Minibinder design against Colletotrichum EC65

The target is the EC65 protein from Colletotrichum.

Target sequence: MKLSLLATIAAVAIASTEACAKYKTCWCERSNFMYEGRLQDNIPWDEDTVKACVDPGTVGYYGQNFKECHRYKKSFFAFIPSKAINNCDWTKKCQSVGATTGYCREKI

Starting binder: DMKKAKKIFAILIILAAKADSPEENRKVIRMLERFLRYLERMEEELDRRNPDGGGRAKDNQKEELIKRLKFAVKLTIIILNQ

Predicted complex (target, then binder):
């Protein structure tokens, strides 16, 4: 019993999983480039965000001094999920348009 | 680094499985408690990097694994306290 319980606990703990979630607002970032002699990391990139933000996302300024992609439609029925941005899909979209990664905020 | 954390956890699980006395159990529990504090420090660092529950998908994956490891460590301590 002890050994099988410990084996089960270990297997569950280290099992691979994607930590994808839904978010209201996301943007693309670029990293690992030089600007004025300094390495830049995690820099929001408006051009990439605009390209990545496809319908039904809306690009604009949602509280930051850089552009963000916003998508949120609340569902009032438990069997119909709320609509938002999947951060794993967003990251892939950012990378496809030339960004390093995506960043999302306001988790649902 | 999540590689190191997984390796430490694997070693601690093996030691927990081999523990065969209350004294050995207590020794492993103390090691598990130190590891739990290590995981808590890692989680705090990720929280500082990703305010508002947001972040990059890679960091969110690390945070999920840390939470699973913490839960697994707590369960292992319960088993050893039997």
């Amino acid at each position: 019993m002890k050994l099988s319980l410990l084996a089960t606990i270990a297997a569950v703990a280290i099992a691979s999983t994607e930590a994808c979630a839904k978010y209201k607002t996301c943007w693309c970032e670029r990293s690992n480039f030089m600007y004025e002699g300094r390495l830049q990391d995690n820099i929001p990139w408006d051009e990439d965000t605009v390209k990545a933000c496809v319908d039904p996302g809306t690009v604009g300024y949602y509280g930051q001094n850089f552009k963000e992609c916003h998508r949120y439609k609340k569902s009032f029925f438990a069997f119909i999920p709320s609509k938002a941005i999947n951060n794993c899909d967003w990251t892939k979209k950012c990378q496809s348009v030339g960004a390093t990664t995506g960043y999302c905020r306001e988790k649902i | 680094d999540m590689k190191k954390a997984k390796k430490i956890f694997a070693i601690l699980i093996i030691l927990a499985a081999k523990a065969d006395s209350p004294e050995e159990n207590r020794k492993v529990i103390r090691m598990l408690e130190r590891f739990l504090r290590y995981l808590e420090r890692m989680e705090e660092e990720l929280d500082r990097r990703n305010p508002d529950g947001g972040g990059r998908a890679k960091d969110n994956q690390k945070e999920e694994l840390i939470k699973r490891l913490k839960f697994a460590v707590k369960l292992t301590i319960i088993i050893l306290n039997q």

All structures and outcomes here are computational predictions, with no experimental check.

1. The first step is p.Glu33Arg in binder helix 2, where the glutamate has no steady target contact. Once this variant is considered, binding is expected to stay level with the starting design, which remains the incumbent. Arginine finds no partner either, so the charge reversal probably lies too far away to matter.

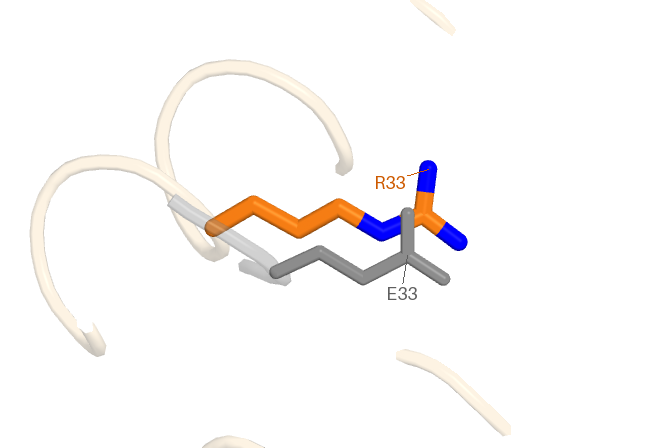
Close-up of p.Glu33Arg, old side chain gray and new one orange, with no target residue (blue in these views) near enough to draw. Throughout, dashed lines are the polar contacts of just the one model drawn; the text counts only contacts that most of the models share.

2. The mutation p.Ala57Leu, in helix 3, replaces an alanine that grazes target Asn87, Cys88 and Thr91. As modeled, it appears to enhance binding greatly, and the variant becomes the incumbent. Leucine packs against target Cys88 and Thr91, plausibly filling space that a methyl group leaves open. Binder Glu64 also settles against target Thr17, while binder Asn60 loses its hydrogen bond to target Tyr23.

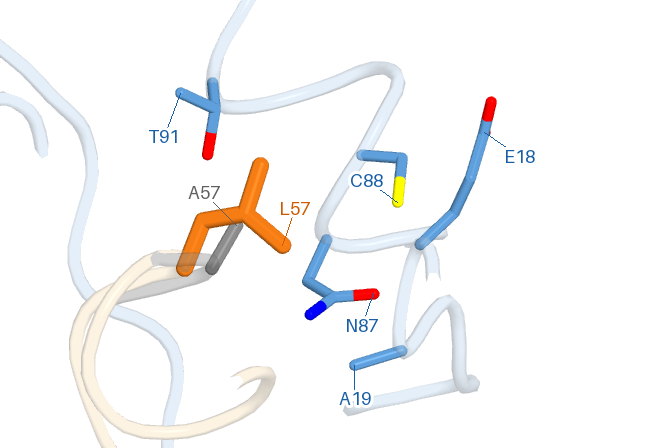
p.Ala57Leu with target Glu18, Ala19, Asn87, Cys88 and Thr91.

3. In helix 1, p.Lys3Ala removes a lysine with no regular target partner. With it in place, predicted binding is about the same as for the incumbent, which stays. Alanine also makes no lasting contact, suggesting that this position contributes little.

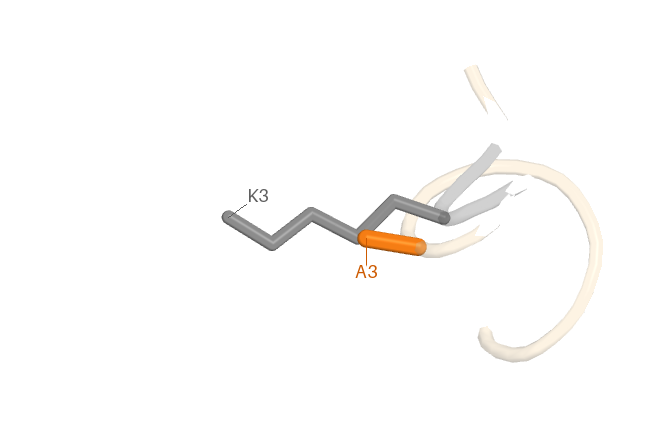
p.Lys3Ala, with no target residue in drawing range.

4. This step combines p.Ala16Tyr, p.Gly53Pro and p.Arg68Thr. Ala16 in helix 1 hydrogen-bonds through its backbone to target Lys2, and loop residue Gly53 brushes target Tyr23 and Lys107. Arg68 in helix 3 lies against target Ala13 and hydrogen-bonds to the backbone of target Ala15. The target is predicted to be engaged far worse than by the incumbent, so all three are dropped. In a different pose, Tyr16 rests on target Leu6, Thr68 rests on target Ser16, and Pro53 has no steady contact. The lost hydrogen bonds or a stiffer loop could be responsible, but no single mutation can be blamed.

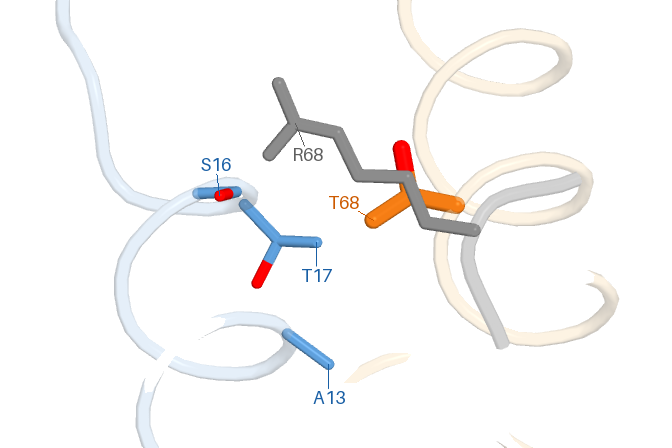
p.Arg68Thr with target Ala13, Ser16 and Thr17, the old binder overlaid on the new pose.

5. The loop mutation p.Gly55Phe replaces a glycine that pairs backbone to backbone with target Cys104. The predicted affinity falls sharply, and glycine is kept. The variant cannot be placed on the target with confidence. Such a close approach to a target strand may leave no room for a ring, or may need backbone angles that favor glycine.

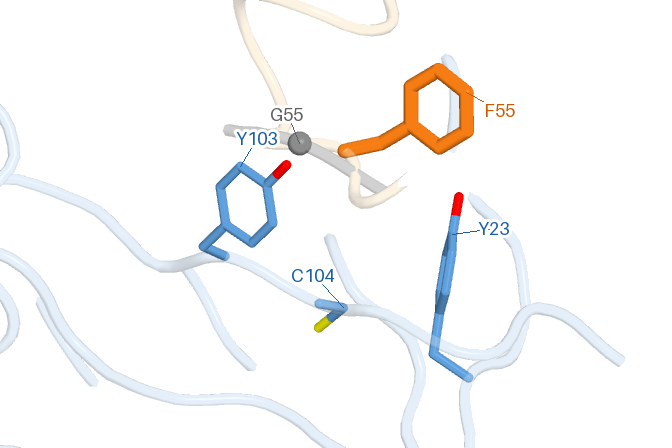
p.Gly55Phe with target Tyr23, Tyr103 and Cys104.

6. In helix 3, p.Lys62Met changes a lysine that has no sustained target contact. Binding is expected to stay level with the incumbent, and the mutation is not adopted. Methionine is likewise out of contact, which probably explains the tie, although binder Leu57 now also packs against target Ala19.

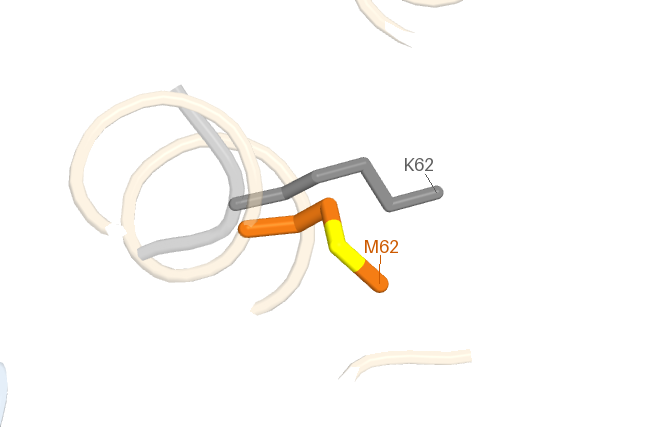
p.Lys62Met, with no target residue close enough to show.

7. The loop mutation p.Asp52Pro replaces an aspartate at the fringe of target Glu106 and Lys107. In the model it appears to impair binding severely, and it is discarded. Proline makes no steady contact and the pose shifts, bringing binder Asp1 to target Asp41 and Asn42, and binder Met2 to target Tyr103. Binder Gly55, Arg56 and Phe9 lose, respectively, the hydrogen bond to target Cys104, the salt bridge to target Glu29 and packing on target Ala10. Proline's restricted backbone may distort the loop.

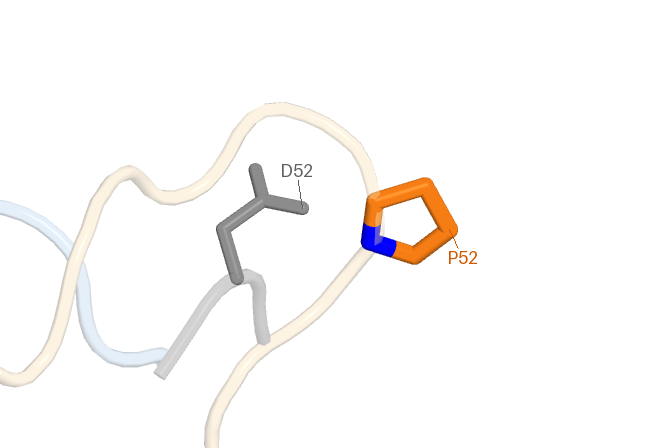
p.Asp52Pro, the old binder overlaid on the new pose, with no target residue in range.

8. This step combines p.Ala5Pro in helix 1 with p.Phe71Met and p.Ile79Val in helix 3. Of the old residues, only Ile79 has a steady target contact, with Leu5. With these in place, predicted binding is stronger than for the incumbent, and all three are carried forward. Val79 meets both Leu5 and Leu6 of the target, while Pro5 and Met71 stay out of contact. Binder Ile13, Arg68 and Thr76 lose packing on target Ala10, Ala13 and Leu6, respectively. The contacts do not clearly explain the gain or single out a mutation.

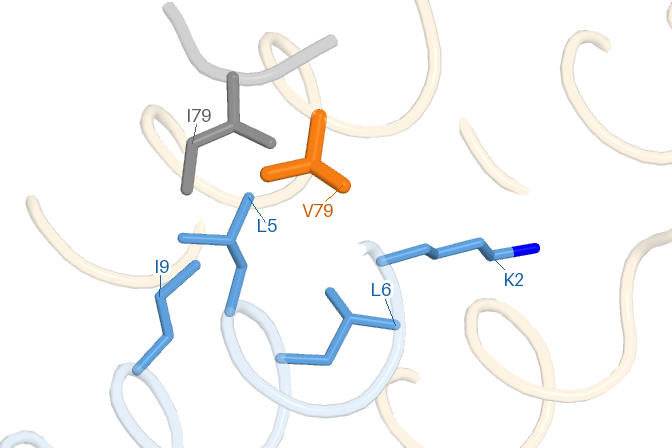
p.Ile79Val with target Lys2, Leu5, Leu6 and Ile9.

9. The loop mutation p.Arg56Asn removes an arginine that forms a salt bridge with target Glu29, hydrogen-bonds to target Asn42 and lies against target Asn42, Thr101 and Tyr103. In the prediction, the target is engaged about as well as by the incumbent, which stays. Asparagine only skims target Asn42, Thr101, Gly102 and Tyr103, while binder Asn50 gains packing on Tyr103. The salt bridge therefore seems dispensable, at least with a polar replacement.

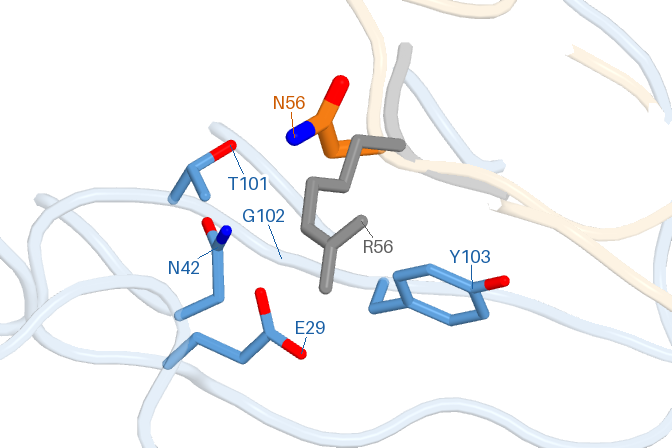
p.Arg56Asn with target Glu29, Asn42, Thr101, Gly102 and Tyr103.

10. In helix 1, p.Ala16Met is paired with p.Ala17Tyr. Ala16 has its backbone hydrogen bond to target Lys2, and Ala17 lightly touches target Lys2, Leu3 and Leu6. The computed affinity falls, and neither is kept. Met16 packs against target Leu6 and Tyr17 against target Leu3, but the bond to Lys2 disappears, as does binder Ile13's packing on Leu6. The added bulk, from either or both, may hold the helices apart.

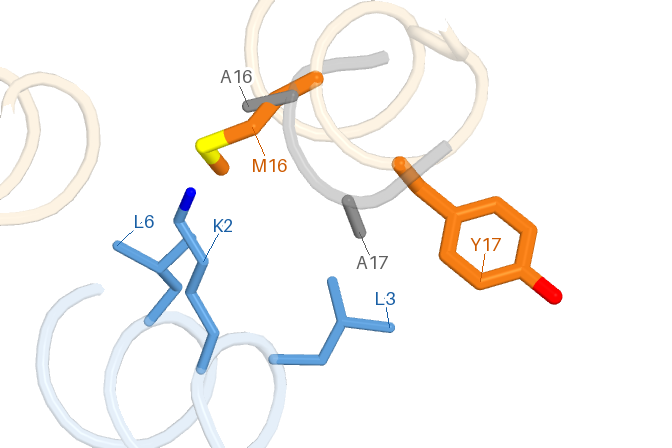
p.Ala16Met and p.Ala17Tyr with target Lys2, Leu3 and Leu6.

11. The mutation p.Lys4Glu reverses the charge of a helix 1 residue with no steady target partner. Binding is expected to stay level, so the incumbent is unchanged. Glutamate finds no partner either, and charge here probably matters little.

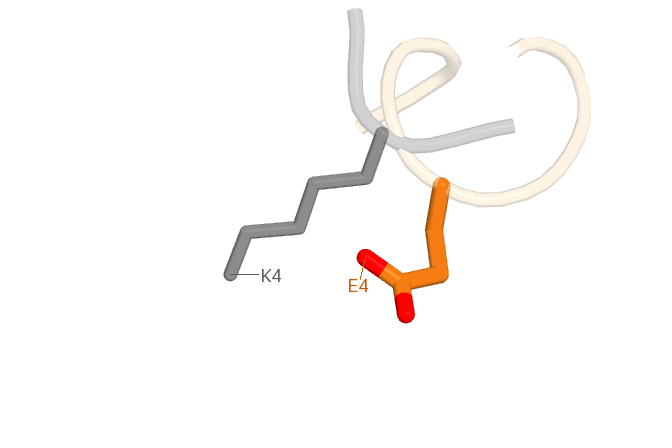
p.Lys4Glu, with no target residue near enough to draw.

12. In helix 3, p.Leu57Val shortens the leucine resting on target Ala19, Cys88 and Thr91. As modeled, it appears to leave binding unaffected, and leucine stays. Valine packs against target Asn87 and Cys88, suggesting that either branched hydrophobic side chain covers enough of this patch, whereas alanine falls short.

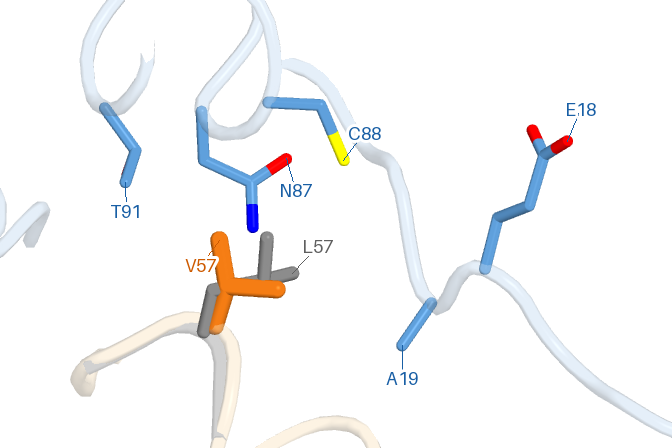
p.Leu57Val with target Glu18, Ala19, Asn87, Cys88 and Thr91.

13. The loop mutation p.Arg56Leu replaces the arginine that contacts target Glu29, Asn42, Thr101 and Tyr103. With it in place, predicted binding is much weaker than for the incumbent, and it is dropped. No reliable binding pose emerges. Since asparagine is tolerated, lost charge alone is an unlikely cause; a purely nonpolar side chain may suit neither these polar surroundings nor the loop's shape.

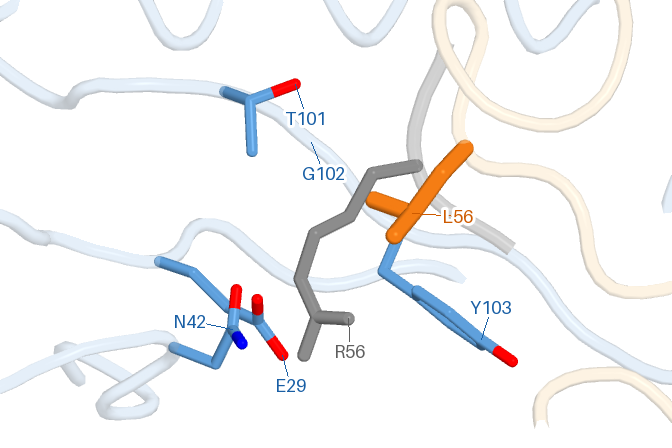
p.Arg56Leu with target Glu29, Asn42, Thr101, Gly102 and Tyr103.

14. In the same loop, p.Gly54Glu adds a side chain where glycine grazes target Tyr23, Tyr103, Cys104 and Arg105. The target is predicted to be engaged about as well as by the incumbent, which stays. Glutamate lies against target Arg105 and hydrogen-bonds to the backbone of target Glu106, and binder Gly53 gains a backbone hydrogen bond to target Tyr23. The cost of desolvating a charge may offset these contacts.

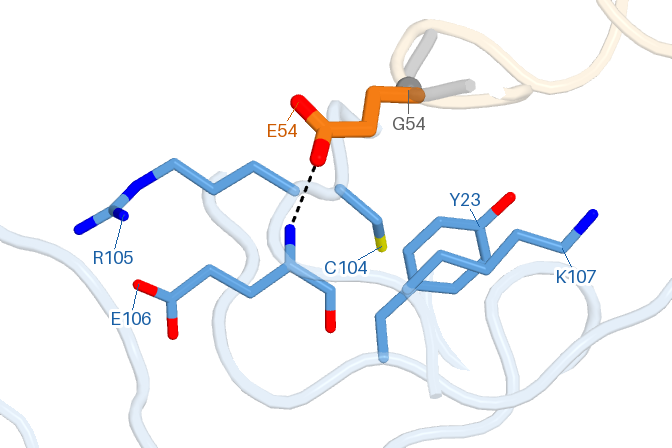
p.Gly54Glu with target Tyr23, Cys104, Arg105, Glu106 and Lys107.

15. In helix 3, p.Leu65Ile alters a leucine in marginal contact with target Ala13. The computed affinity stays where it was, and the mutation is not adopted. Isoleucine has no steady contact, and the leucine's light touch probably contributes little.

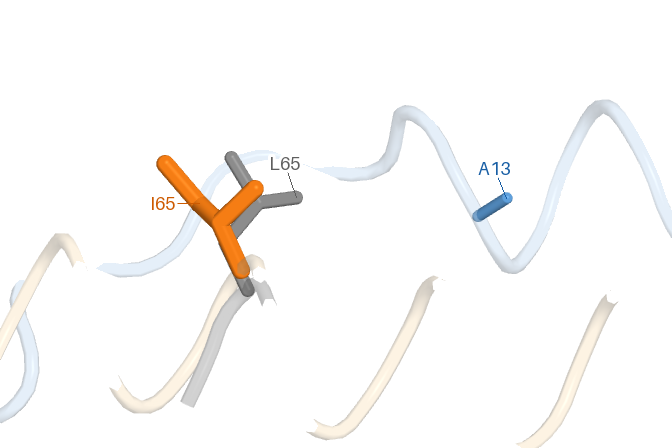
p.Leu65Ile with target Ala13.

16. Also in helix 3, p.Asn60Asp puts a charge on a residue that only brushes target Ala19, Tyr23 and Asn87. Binding is expected to decrease greatly relative to the incumbent, so asparagine stays. Aspartate holds no steady contact. Losing such light contacts hardly explains the drop, but a carboxylate lacks the amide's hydrogen-bond donor and may be costly to shield from water here.

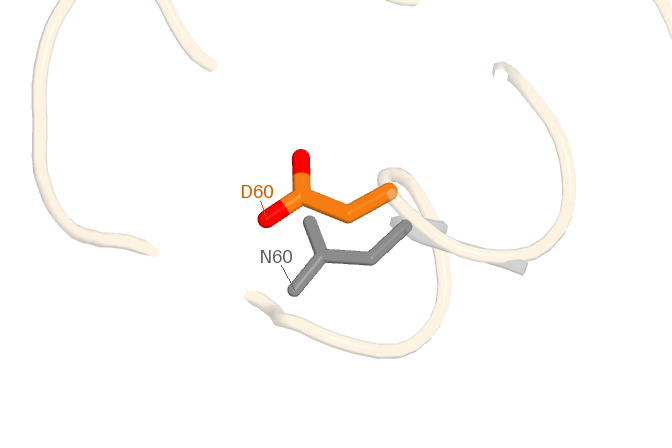
p.Asn60Asp, the old binder overlaid on the new pose, with no target residue in range.

17. This step combines the reversions p.Pro5Ala and p.Leu57Ala with p.Ala72Gly in helix 3. Pro5 has no steady contact, Leu57 rests on target Ala19, Cys88 and Thr91, and Ala72 grazes target Ile9 and Ala13. The modeled set appears to impair binding severely and is discarded. Ala5 and Gly72 behave like the residues they replace, while Ala57 only skims target Asn87, Cys88 and Thr91. Binder Lys6, Ile13 and Ala16 gain packing on target Ile14, Ala10 and Leu6, respectively. Step 2 makes the lost leucine the likeliest cause, though it is not isolated here.

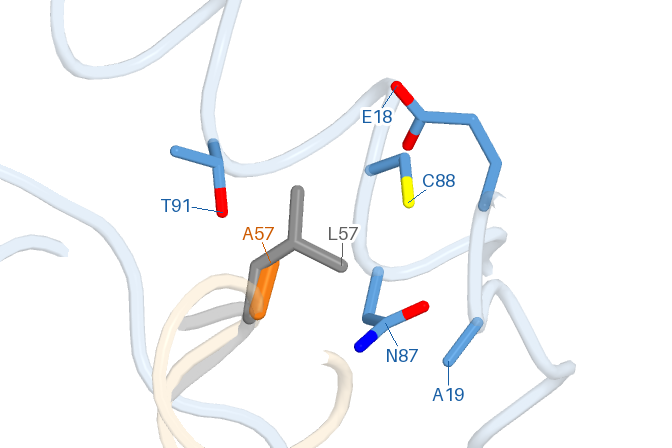
p.Leu57Ala with target Glu18, Ala19, Asn87, Cys88 and Thr91.

18. Here p.Ala16Val accompanies p.Gly54Asp. Ala16 hydrogen-bonds through its backbone to target Lys2, and Gly54 lies lightly along target Tyr23 and Tyr103 to Arg105. With both in place, predicted binding is far weaker than for the incumbent, and neither is kept. The model yields no trustworthy pose. Tolerance of Glu54 and the earlier losses with larger residues at 16 cast suspicion on valine, but the shorter aspartate could also be responsible.

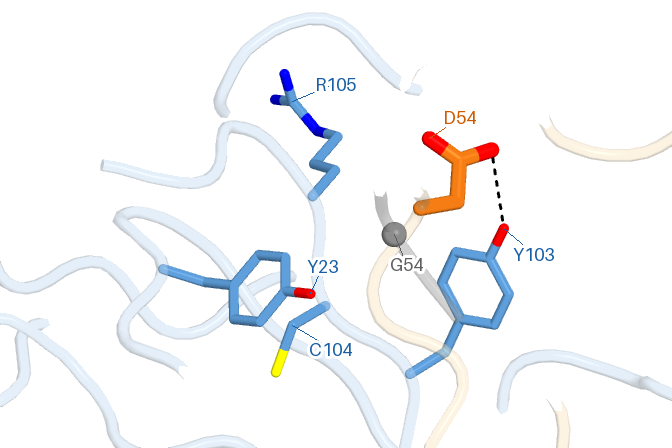
p.Gly54Asp with target Tyr23, Tyr103, Cys104 and Arg105.

19. In helix 3, p.Leu65Ser is paired with p.Ala72Gly. Leu65 brushes target Ala13, and Ala72 brushes target Ile9 and Ala13. The target is predicted to be engaged better than by the incumbent, and both are carried forward. Ser65 grazes target Thr17, while Gly72 keeps alanine's light contacts. Binder Lys6 now packs against target Ile14 and hydrogen-bonds to its backbone, binder Phe9 gains target Ile9, and binder Arg68 loses its bond to target Ala15. Smaller side chains may let the target helix settle differently, but neither mutation can be credited alone.

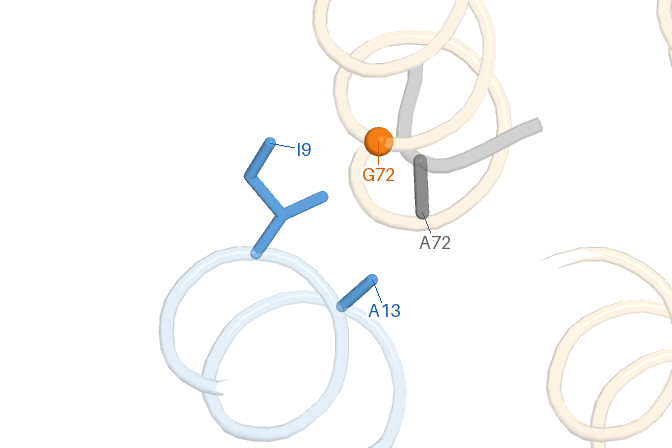
p.Ala72Gly with target Ile9 and Ala13.

The best design overall comes from step 19 and carries p.Ala5Pro, p.Ala57Leu, p.Leu65Ser, p.Phe71Met, p.Ala72Gly and p.Ile79Val. It is predicted to bind far better than the start, with a confidently modeled interface.

Final binder: DMKKPKKIFAILIILAAKADSPEENRKVIRMLERFLRYLERMEEELDRRNPDGGGRLKDNQKEESIKRLKMGVKLTIIVLNQ

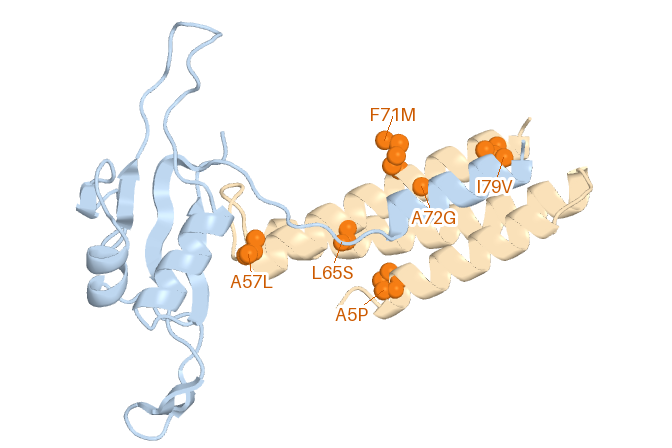
The final complex, target pale blue and binder pale orange, with side chains that differ from the start as orange spheres.

The predictions favor a binder that holds two regions of EC65. Along the target's N-terminal helix, hydrophobic binder residues Phe9, Ile13, Leu69, Leu75 and Val79 cover a face formed by Leu5, Leu6, Ile9, Ala10, Ala13 and Ile14. Binder Lys6 bonds to the backbone of target Ile14, and the backbones of binder Ala16 and Ala19 bond to target Lys2. Alanine is the safest choice at 16, although larger residues are tried only alongside other mutations. Small residues at 65 and 72 are favored as a pair.

In the second region, the predictions favor glycine at binder position 55 for backbone pairing with target Cys104, and a polar residue, arginine or asparagine, at 56 near target Asn42 and Tyr103. They also favor leucine or valine at 57 against target Cys88, and neutral asparagine at 60, which in the final design hydrogen-bonds to target Tyr23. They argue against proline at 52, phenylalanine at 55, leucine at 56, alanine at 57 and aspartate at 60. The charge changes at binder positions 3, 4, 33 and 62, away from the interface, make little predicted difference.